# Mutating a minibinder against Clostridium perfringens nucleoside diphosphate kinase

Target, the nucleoside diphosphate kinase: MRLEKSLVLIKPDAVERNLIGKILEVYEGAGLKIKAMEMKQINKDFAEKHYEEHRDKQFFNSLIKYITRSPLVALILEGEDAIDKIRSLNGATNPEKAEFGTIRRRFALSGTENSVHASDSIESAEKEIKLWFPKVFYEEICG

Starting binder, 64 residues: QEFYLDEEEAREILEAAENSPAIQELYGDDLEELLYDIQFMADNFGLSADEAFEQLERLVEENQ

A model of the two together, with the target as the first chain:
Amino acid sequence: MRLEKSLVLIKPDAVERNLIGKILEVYEGAGLKIKAMEMKQINKDFAEKHYEEHRDKQFFNSLIKYITRSPLVALILEGEDAIDKIRSLNGATNPEKAEFGTIRRRFALSGTENSVHASDSIESAEKEIKLWFPKVFYEEICG
Amino acid sequence: QEFYLDEEEAREILEAAENSPAIQELYGDDLEELLYDIQFMADNFGLSADEAFEQLERLVEENQ
């Protein structure tokens, strides 16, 4: 049994459309445990740290504007093979090609925005958890 | 890292890039970087690949 943690975001567009509960139902229905949950609106400096690897991209300023425009929900999800499982539940980025039952297939059919982020590796998850939930990260290492 | 665009989507994006002066100016022949950026934008903005390409094209034009 290999328990993994992933940093998951329910992004501003999903929160604005009242999709938090529907998205959480997908994750919990798949057996993932919510280990931390915080609703907040992040500022520009924080968003720039999250996306620092893309600072020189043409779309960087648009990313920062998008993720800071209104509240999001940040989560730590835990489960067996959680990194891959959560990304499978989120589905392909093109909602018309996402498998039936995935978050993007279900919710993107009513709009173009597909509303979720999940860490893409164990290494990314550790970095993102440290950034978004530093107290939880520190307590688990020291506790 | 997994690829998000399927083979047909990638081919369509590369064909559109051949016909876009703005994309050619920024990426030239670096088609791997273009596809990566399209995939990244689609994932992070919740867009289709076509919508991400159009948005990227617009951003390039606005910065000229």

The site has a largely hydrophobic patch, formed by target Y51, F59, L63 and Y66 and bordered by H54, K57, Q58 and S62. A more polar region includes target T93 and N94 and the basic K11, R87, K97 and R104. The starting binder lays helix 3 across the patch, with helix 4 alongside, while its N-terminal loop and helix 1 reach the polar region.

All structures and outcomes here are model predictions, untested by experiment. Each variant is built on the best design so far, the baseline, and compared with it.

## L59D

The L59D variant is a keeper, predicted to bind better. On helix 4, aspartate keeps the leucine's contact with target F59 and adds a hydrogen bond to target S62, suggesting that this edge of the patch suits a short hydrogen-bond acceptor. Binder Q55 also bonds to that serine, and binder V60 and N63 gain contacts with target Q58, although binder N44 loses target Y51 and L63.

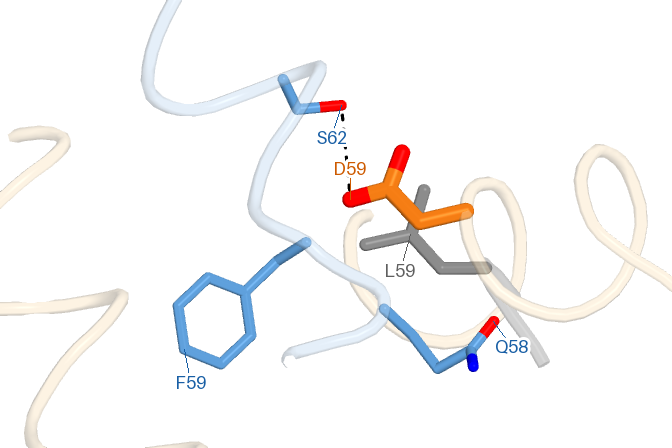
L59D beside target Q58, F59 and S62, with the old side chain gray, the new one orange and target residues blue. In every panel, a dashed line is a polar contact in that particular model; the text goes by what most predictions agree on, which may be fewer bonds.

## Y4W and F45L

Y4W with F45L vs. the baseline: predicted stronger, so both carry forward. In the N-terminal loop, tryptophan rests against target T93, which the smaller tyrosine only grazes. On helix 3, leucine retains the phenylalanine's contacts with target S62, L63 and Y66, and neighboring binder N44 recovers its hydrogen bond to target Y51. Either mutation could supply the gain.

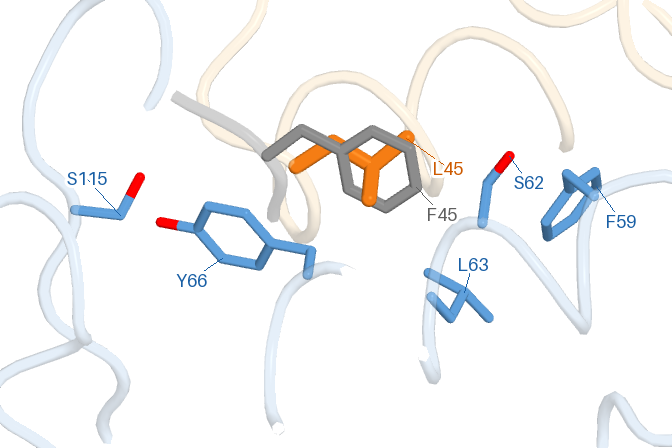
F45L beside target S62, L63 and Y66.

## L26V and V60I

This pair, compared with the baseline, is predicted to preserve affinity, and is not adopted. Binder positions 26 (helix 2) and 60 (helix 4) lie against target Q58 before and after these conservative swaps. New contacts elsewhere, including a salt bridge from binder E9 to target K97, bring no clear benefit.

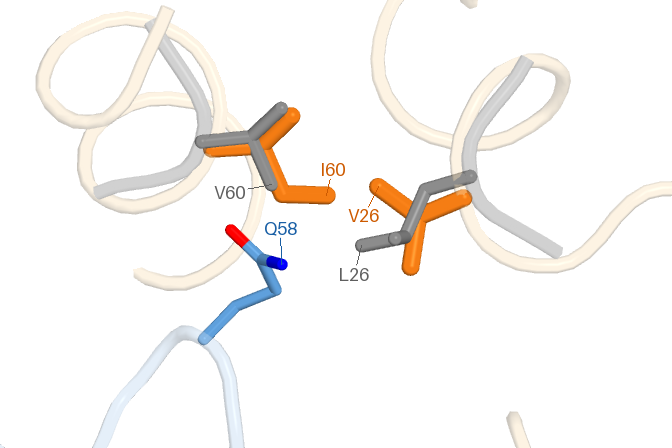
L26V and V60I around target Q58.

## F40V and D59E

The F40V/D59E variant is one to drop, with weaker predicted binding. On helix 3, F40 spans target Y51, H54, F59 and L63, whereas valine reaches only H54 and F59. Glutamate keeps the hydrogen bond to target S62 but loses contact with target F59. Both changes plausibly leave the hydrophobic patch less well covered.

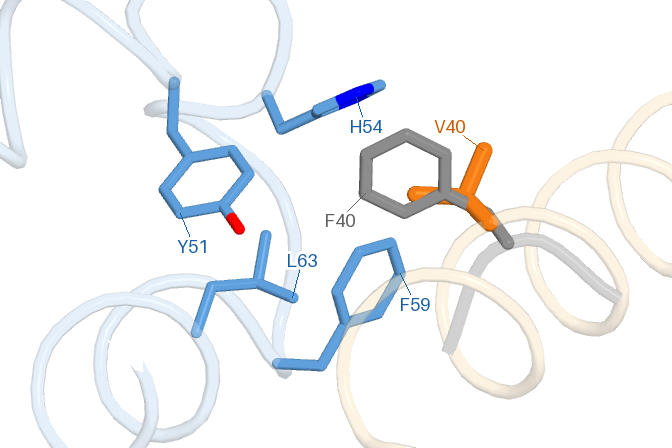
F40V among target Y51, H54, F59 and L63.

## D37L

D37L vs. the baseline: predicted far weaker. The helix 3 aspartate sits against target K57 and F59 and forms a salt bridge with the lysine. With leucine, the binder cannot be placed reliably. Since the two side chains are broadly similar in shape, losing the charge is the likely cause.

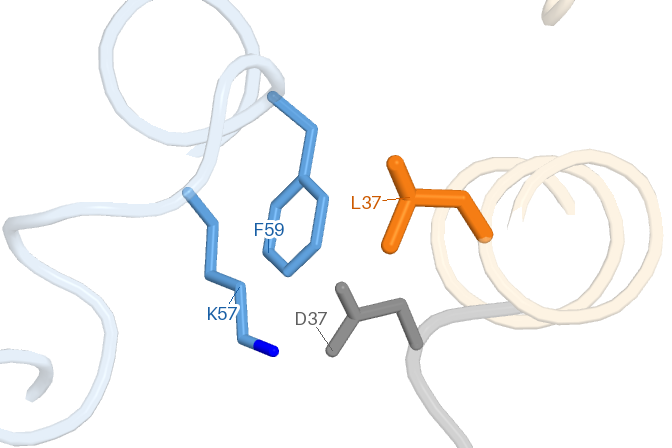
D37L beside target K57 and F59.

## E9Q and D37N

Swapping these acids for amides is predicted to reduce affinity sharply. Asparagine still meets target F59 but loses target K57, while glutamine on helix 1 gives up the hydrogen bond to target N94. This fits a need for charge at binder position 37, though E9Q may contribute.

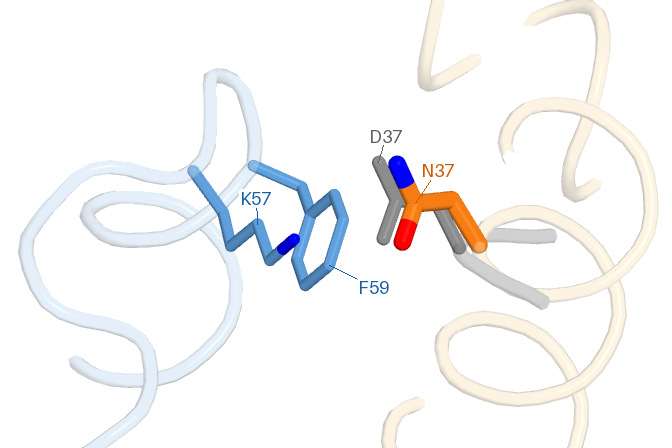
D37N beside target K57 and F59.

## D37M, N44V and N63Q

This variant is a drop, predicted to bind far worse, with no dependable binding geometry. Methionine cannot form the salt bridge to target K57, valine lacks the amide that bonds to target Y51, and glutamine lengthens a helix 4 side chain bonded to target Q58. Losing binder D37 may be enough to explain the result.

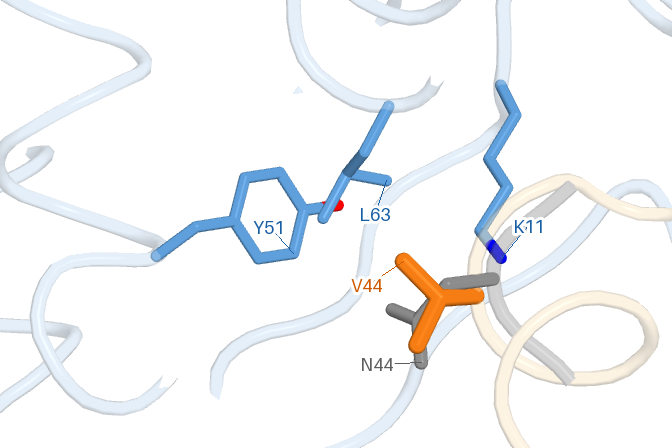
N44V beside target K11, Y51 and L63.

## Q1K, L45V and L56E

These three vs. the baseline: predicted far weaker, with the binder's placement uncertain. Beforehand, binder Q1 only brushes target D120, and binder L56, on helix 4, skims target Q58 and F59. Binder L45 is seated against target S62, L63 and Y66. Shortening it could cost packing, and a charge at position 56 could disturb the binder's fold.

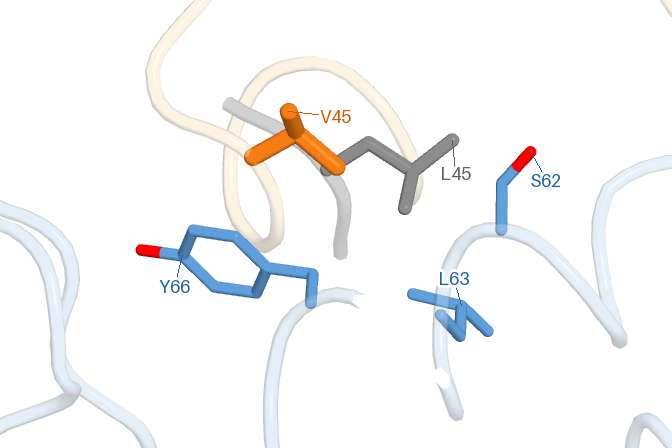
L45V beside target S62, L63 and Y66.

## E9A, F40L and D59T

Compared with the baseline, this combination is predicted to reduce affinity greatly, and the binder shifts on the target. Alanine loses the hydrogen bond to target N94. Leucine keeps target H54 and F59 but misses Y51 and L63, as valine does. Threonine trades target F59 and S62 for Q58. These losses probably add up.

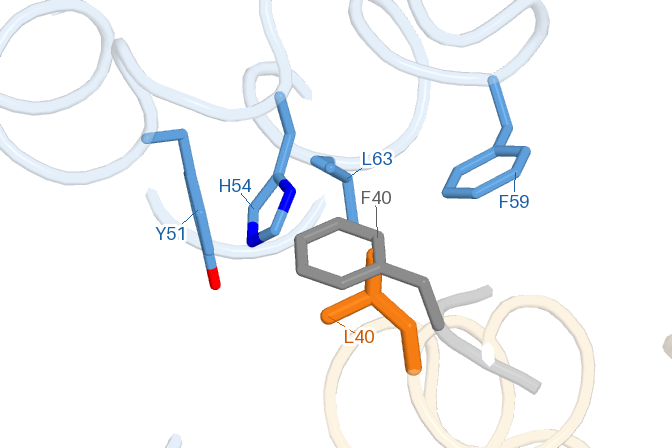
F40L among target Y51, H54, F59 and L63.

## D6S and L45V

The D6S/L45V variant is out, with much poorer predicted binding. In the N-terminal loop, serine reduces a salt bridge with target K97 to a glancing contact. Valine keeps target L63 and Y66 but no longer reaches S62. Lost charge pairing and a shorter, less helix-friendly side chain are both plausible causes.

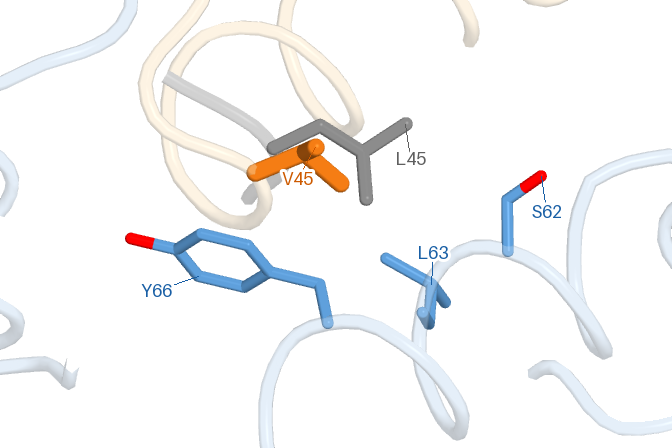
L45V facing target S62, L63 and Y66.

## L26I, N44E and A49Y

This trio vs. the baseline: predicted stronger, and all three are kept. Glutamate preserves the asparagine's hydrogen bond to target Y51 and adds a salt bridge and a backbone hydrogen bond with target K11. Isoleucine stays against target Q58, and tyrosine on helix 4 just reaches target T93, where alanine has no stable contact. Binder E9 also pairs with target K97. Engaging target K11 is an attractive explanation, but N44E is not tested alone.

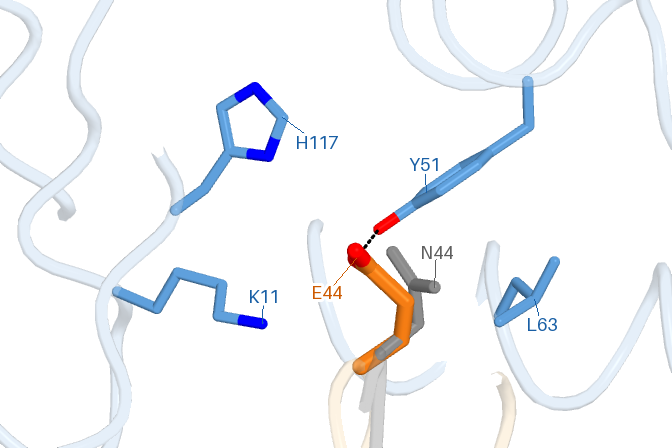
N44E among target K11, Y51, L63 and H117.

## L5M, E25A and Q39E

Together, these mutations are predicted to enhance affinity, and they join the baseline. None of the original residues holds a contact with the target. Glutamate on helix 3 now hydrogen-bonds to target T93, and binder E2 settles against target R87. Binder M5 (loop) and A25 (helix 2) stay off the interface, so any contribution from them is presumably indirect.

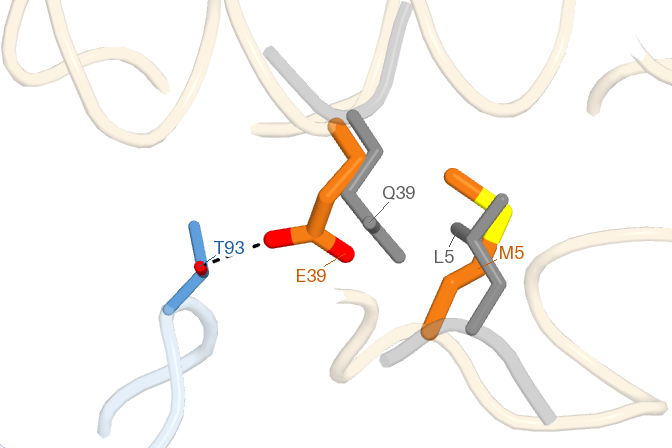
Q39E and L5M, shown with target T93.

## D43E

The D43E variant brings no predicted gain or loss, so aspartate stays. Either acid at this helix 3 position forms a salt bridge with target R104, whose flexible side chain may absorb the extra length.

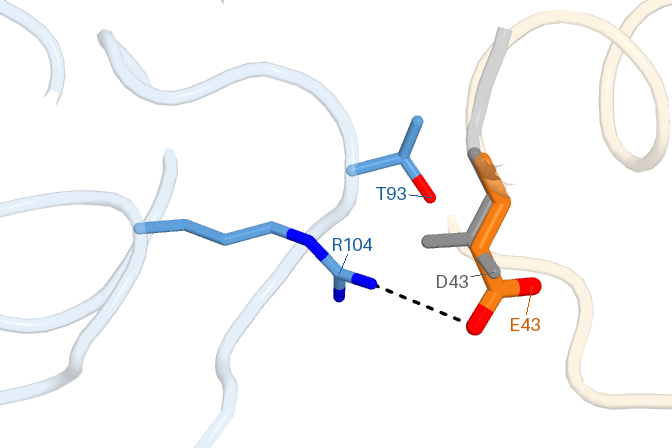
D43E beside target T93 and R104.

## F40P and D43E

F40P with D43E vs. the baseline: predicted weaker. Glutamate again pairs with target R104, but proline retains only target H54 from the ring's contacts, and binder E33 loses its salt bridge to target K57. Because D43E alone is neutral, proline is the likely cause: it removes hydrophobic surface and can distort a helix.

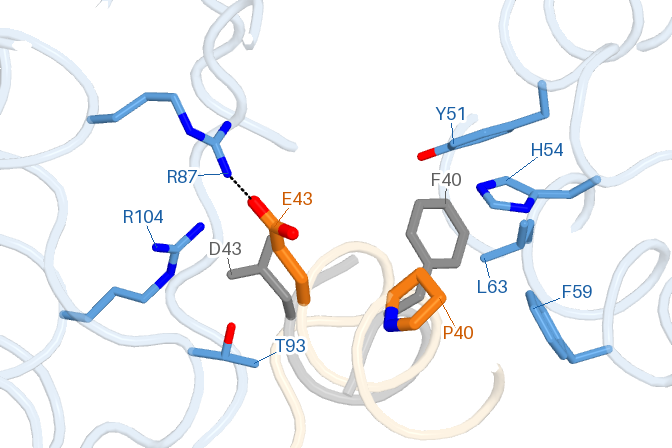
D43E and F40P with target Y51, H54, F59, L63 and R104.

## E39L and L45R

This pair, compared with the baseline, is predicted to reduce affinity severely, and no convincing complex emerges. Leucine cannot reproduce the glutamate's hydrogen bond to target T93. Arginine would put a charge where binder L45 meets target L63 and Y66, probably a poor match for that nonpolar surface.

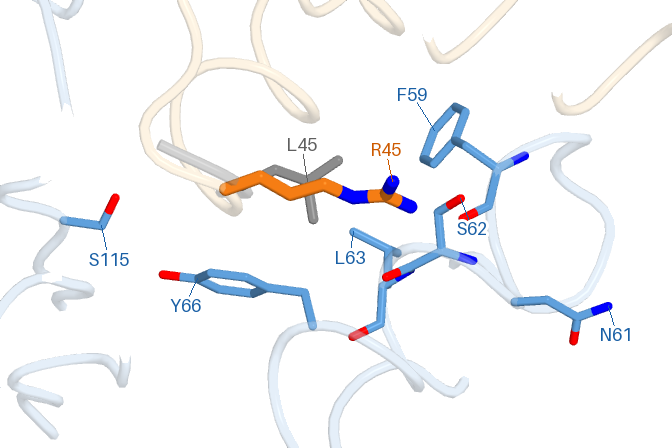
L45R laid onto the earlier design's pose, near target S62, L63 and Y66.

## E2A

The E2A variant is a predicted tie and is not carried forward. Near the N-terminus, glutamate forms a salt bridge with target R87, which alanine hardly reaches. That pairing seems dispensable, perhaps because a mobile chain end gains little from it.

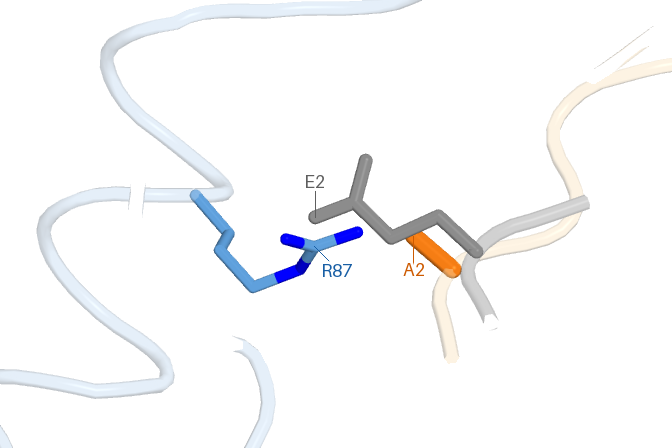
E2A beside target R87.

## E2D, E44N and Y49A

This set vs. the baseline: predicted weaker. Aspartate loses the salt bridge to target R87, asparagine keeps target Y51 and L63 but loses K11, and alanine gives up target T93, as does binder E39. Since E2A is tolerated, the reversions at binder positions 44 and 49 are the likelier causes.

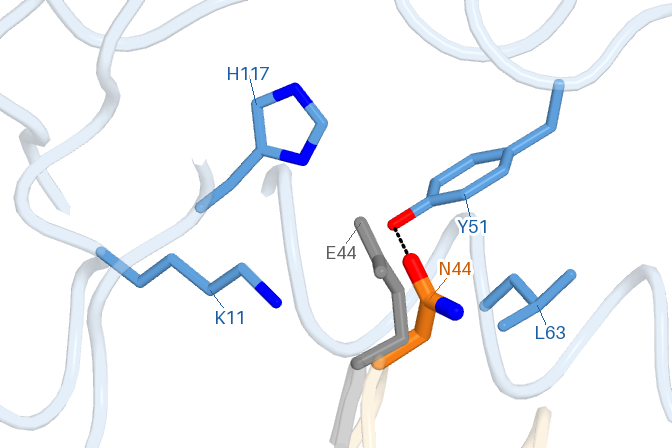
E44N among target K11, Y51, L63 and H117.

## D37M, D43N and L45K

This variant is a drop, expected to bind far worse, and its orientation on the target is unresolved. It removes the acids that pair with target K57 and R104 and puts lysine where leucine meets target L63 and Y66. Any of these could hurt, although D37L already points to position 37.

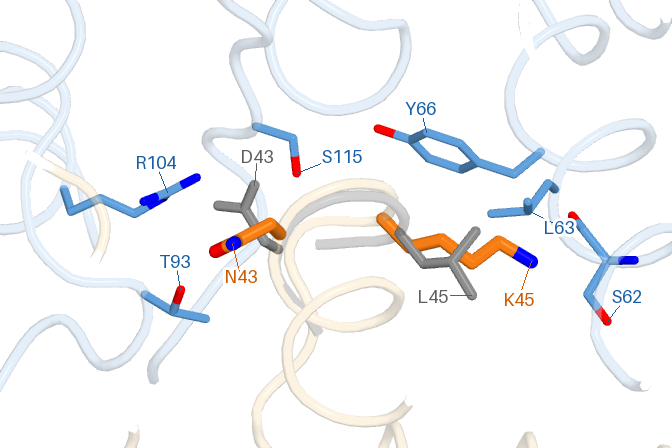
L45K and D43N laid onto the earlier design's pose, near target L63, Y66 and R104.

## The resulting design

Best sequence overall: QEFWMDEEEAREILEAAENSPAIQAIYGDDLEELLYDIEFMADELGLSYDEAFEQLERDVEENQ

It carries Y4W, L5M, E25A, L26I, Q39E, N44E, F45L, A49Y and L59D. It is predicted to bind far better than the start, with a confidently modelled interface.

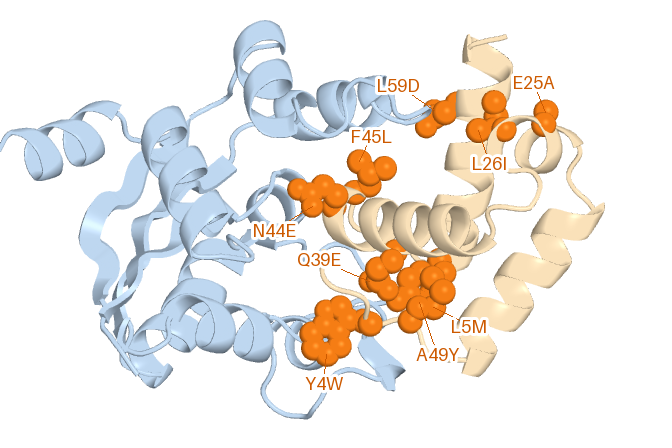
The final complex, with the target pale blue, the binder pale orange and side chains that differ from the start as orange spheres.

## What this target wants

The predictions favor a binder whose helix 3 presents hydrophobic side chains flanked by acids. Binder F40 covers the patch more fully than valine, leucine or proline, and leucine suits position 45. Among the acids, binder D37, facing target K57, has the clearest support. Binder E44 (to target K11), E39 (to target T93), and D6 and E9 (to target K97 and N94) look useful, though their evidence comes from combined mutations, as does that for the aromatics at binder positions 4 and 49. On helix 4, the predictions favor D59, bonded to target S62.

Binder position 43 accepts either acid, and position 2 can do without one. The changes to avoid, going by the modelled affinities, are removing the charge at 37 and, less certainly, shrinking 40 or making 45 shorter or positively charged.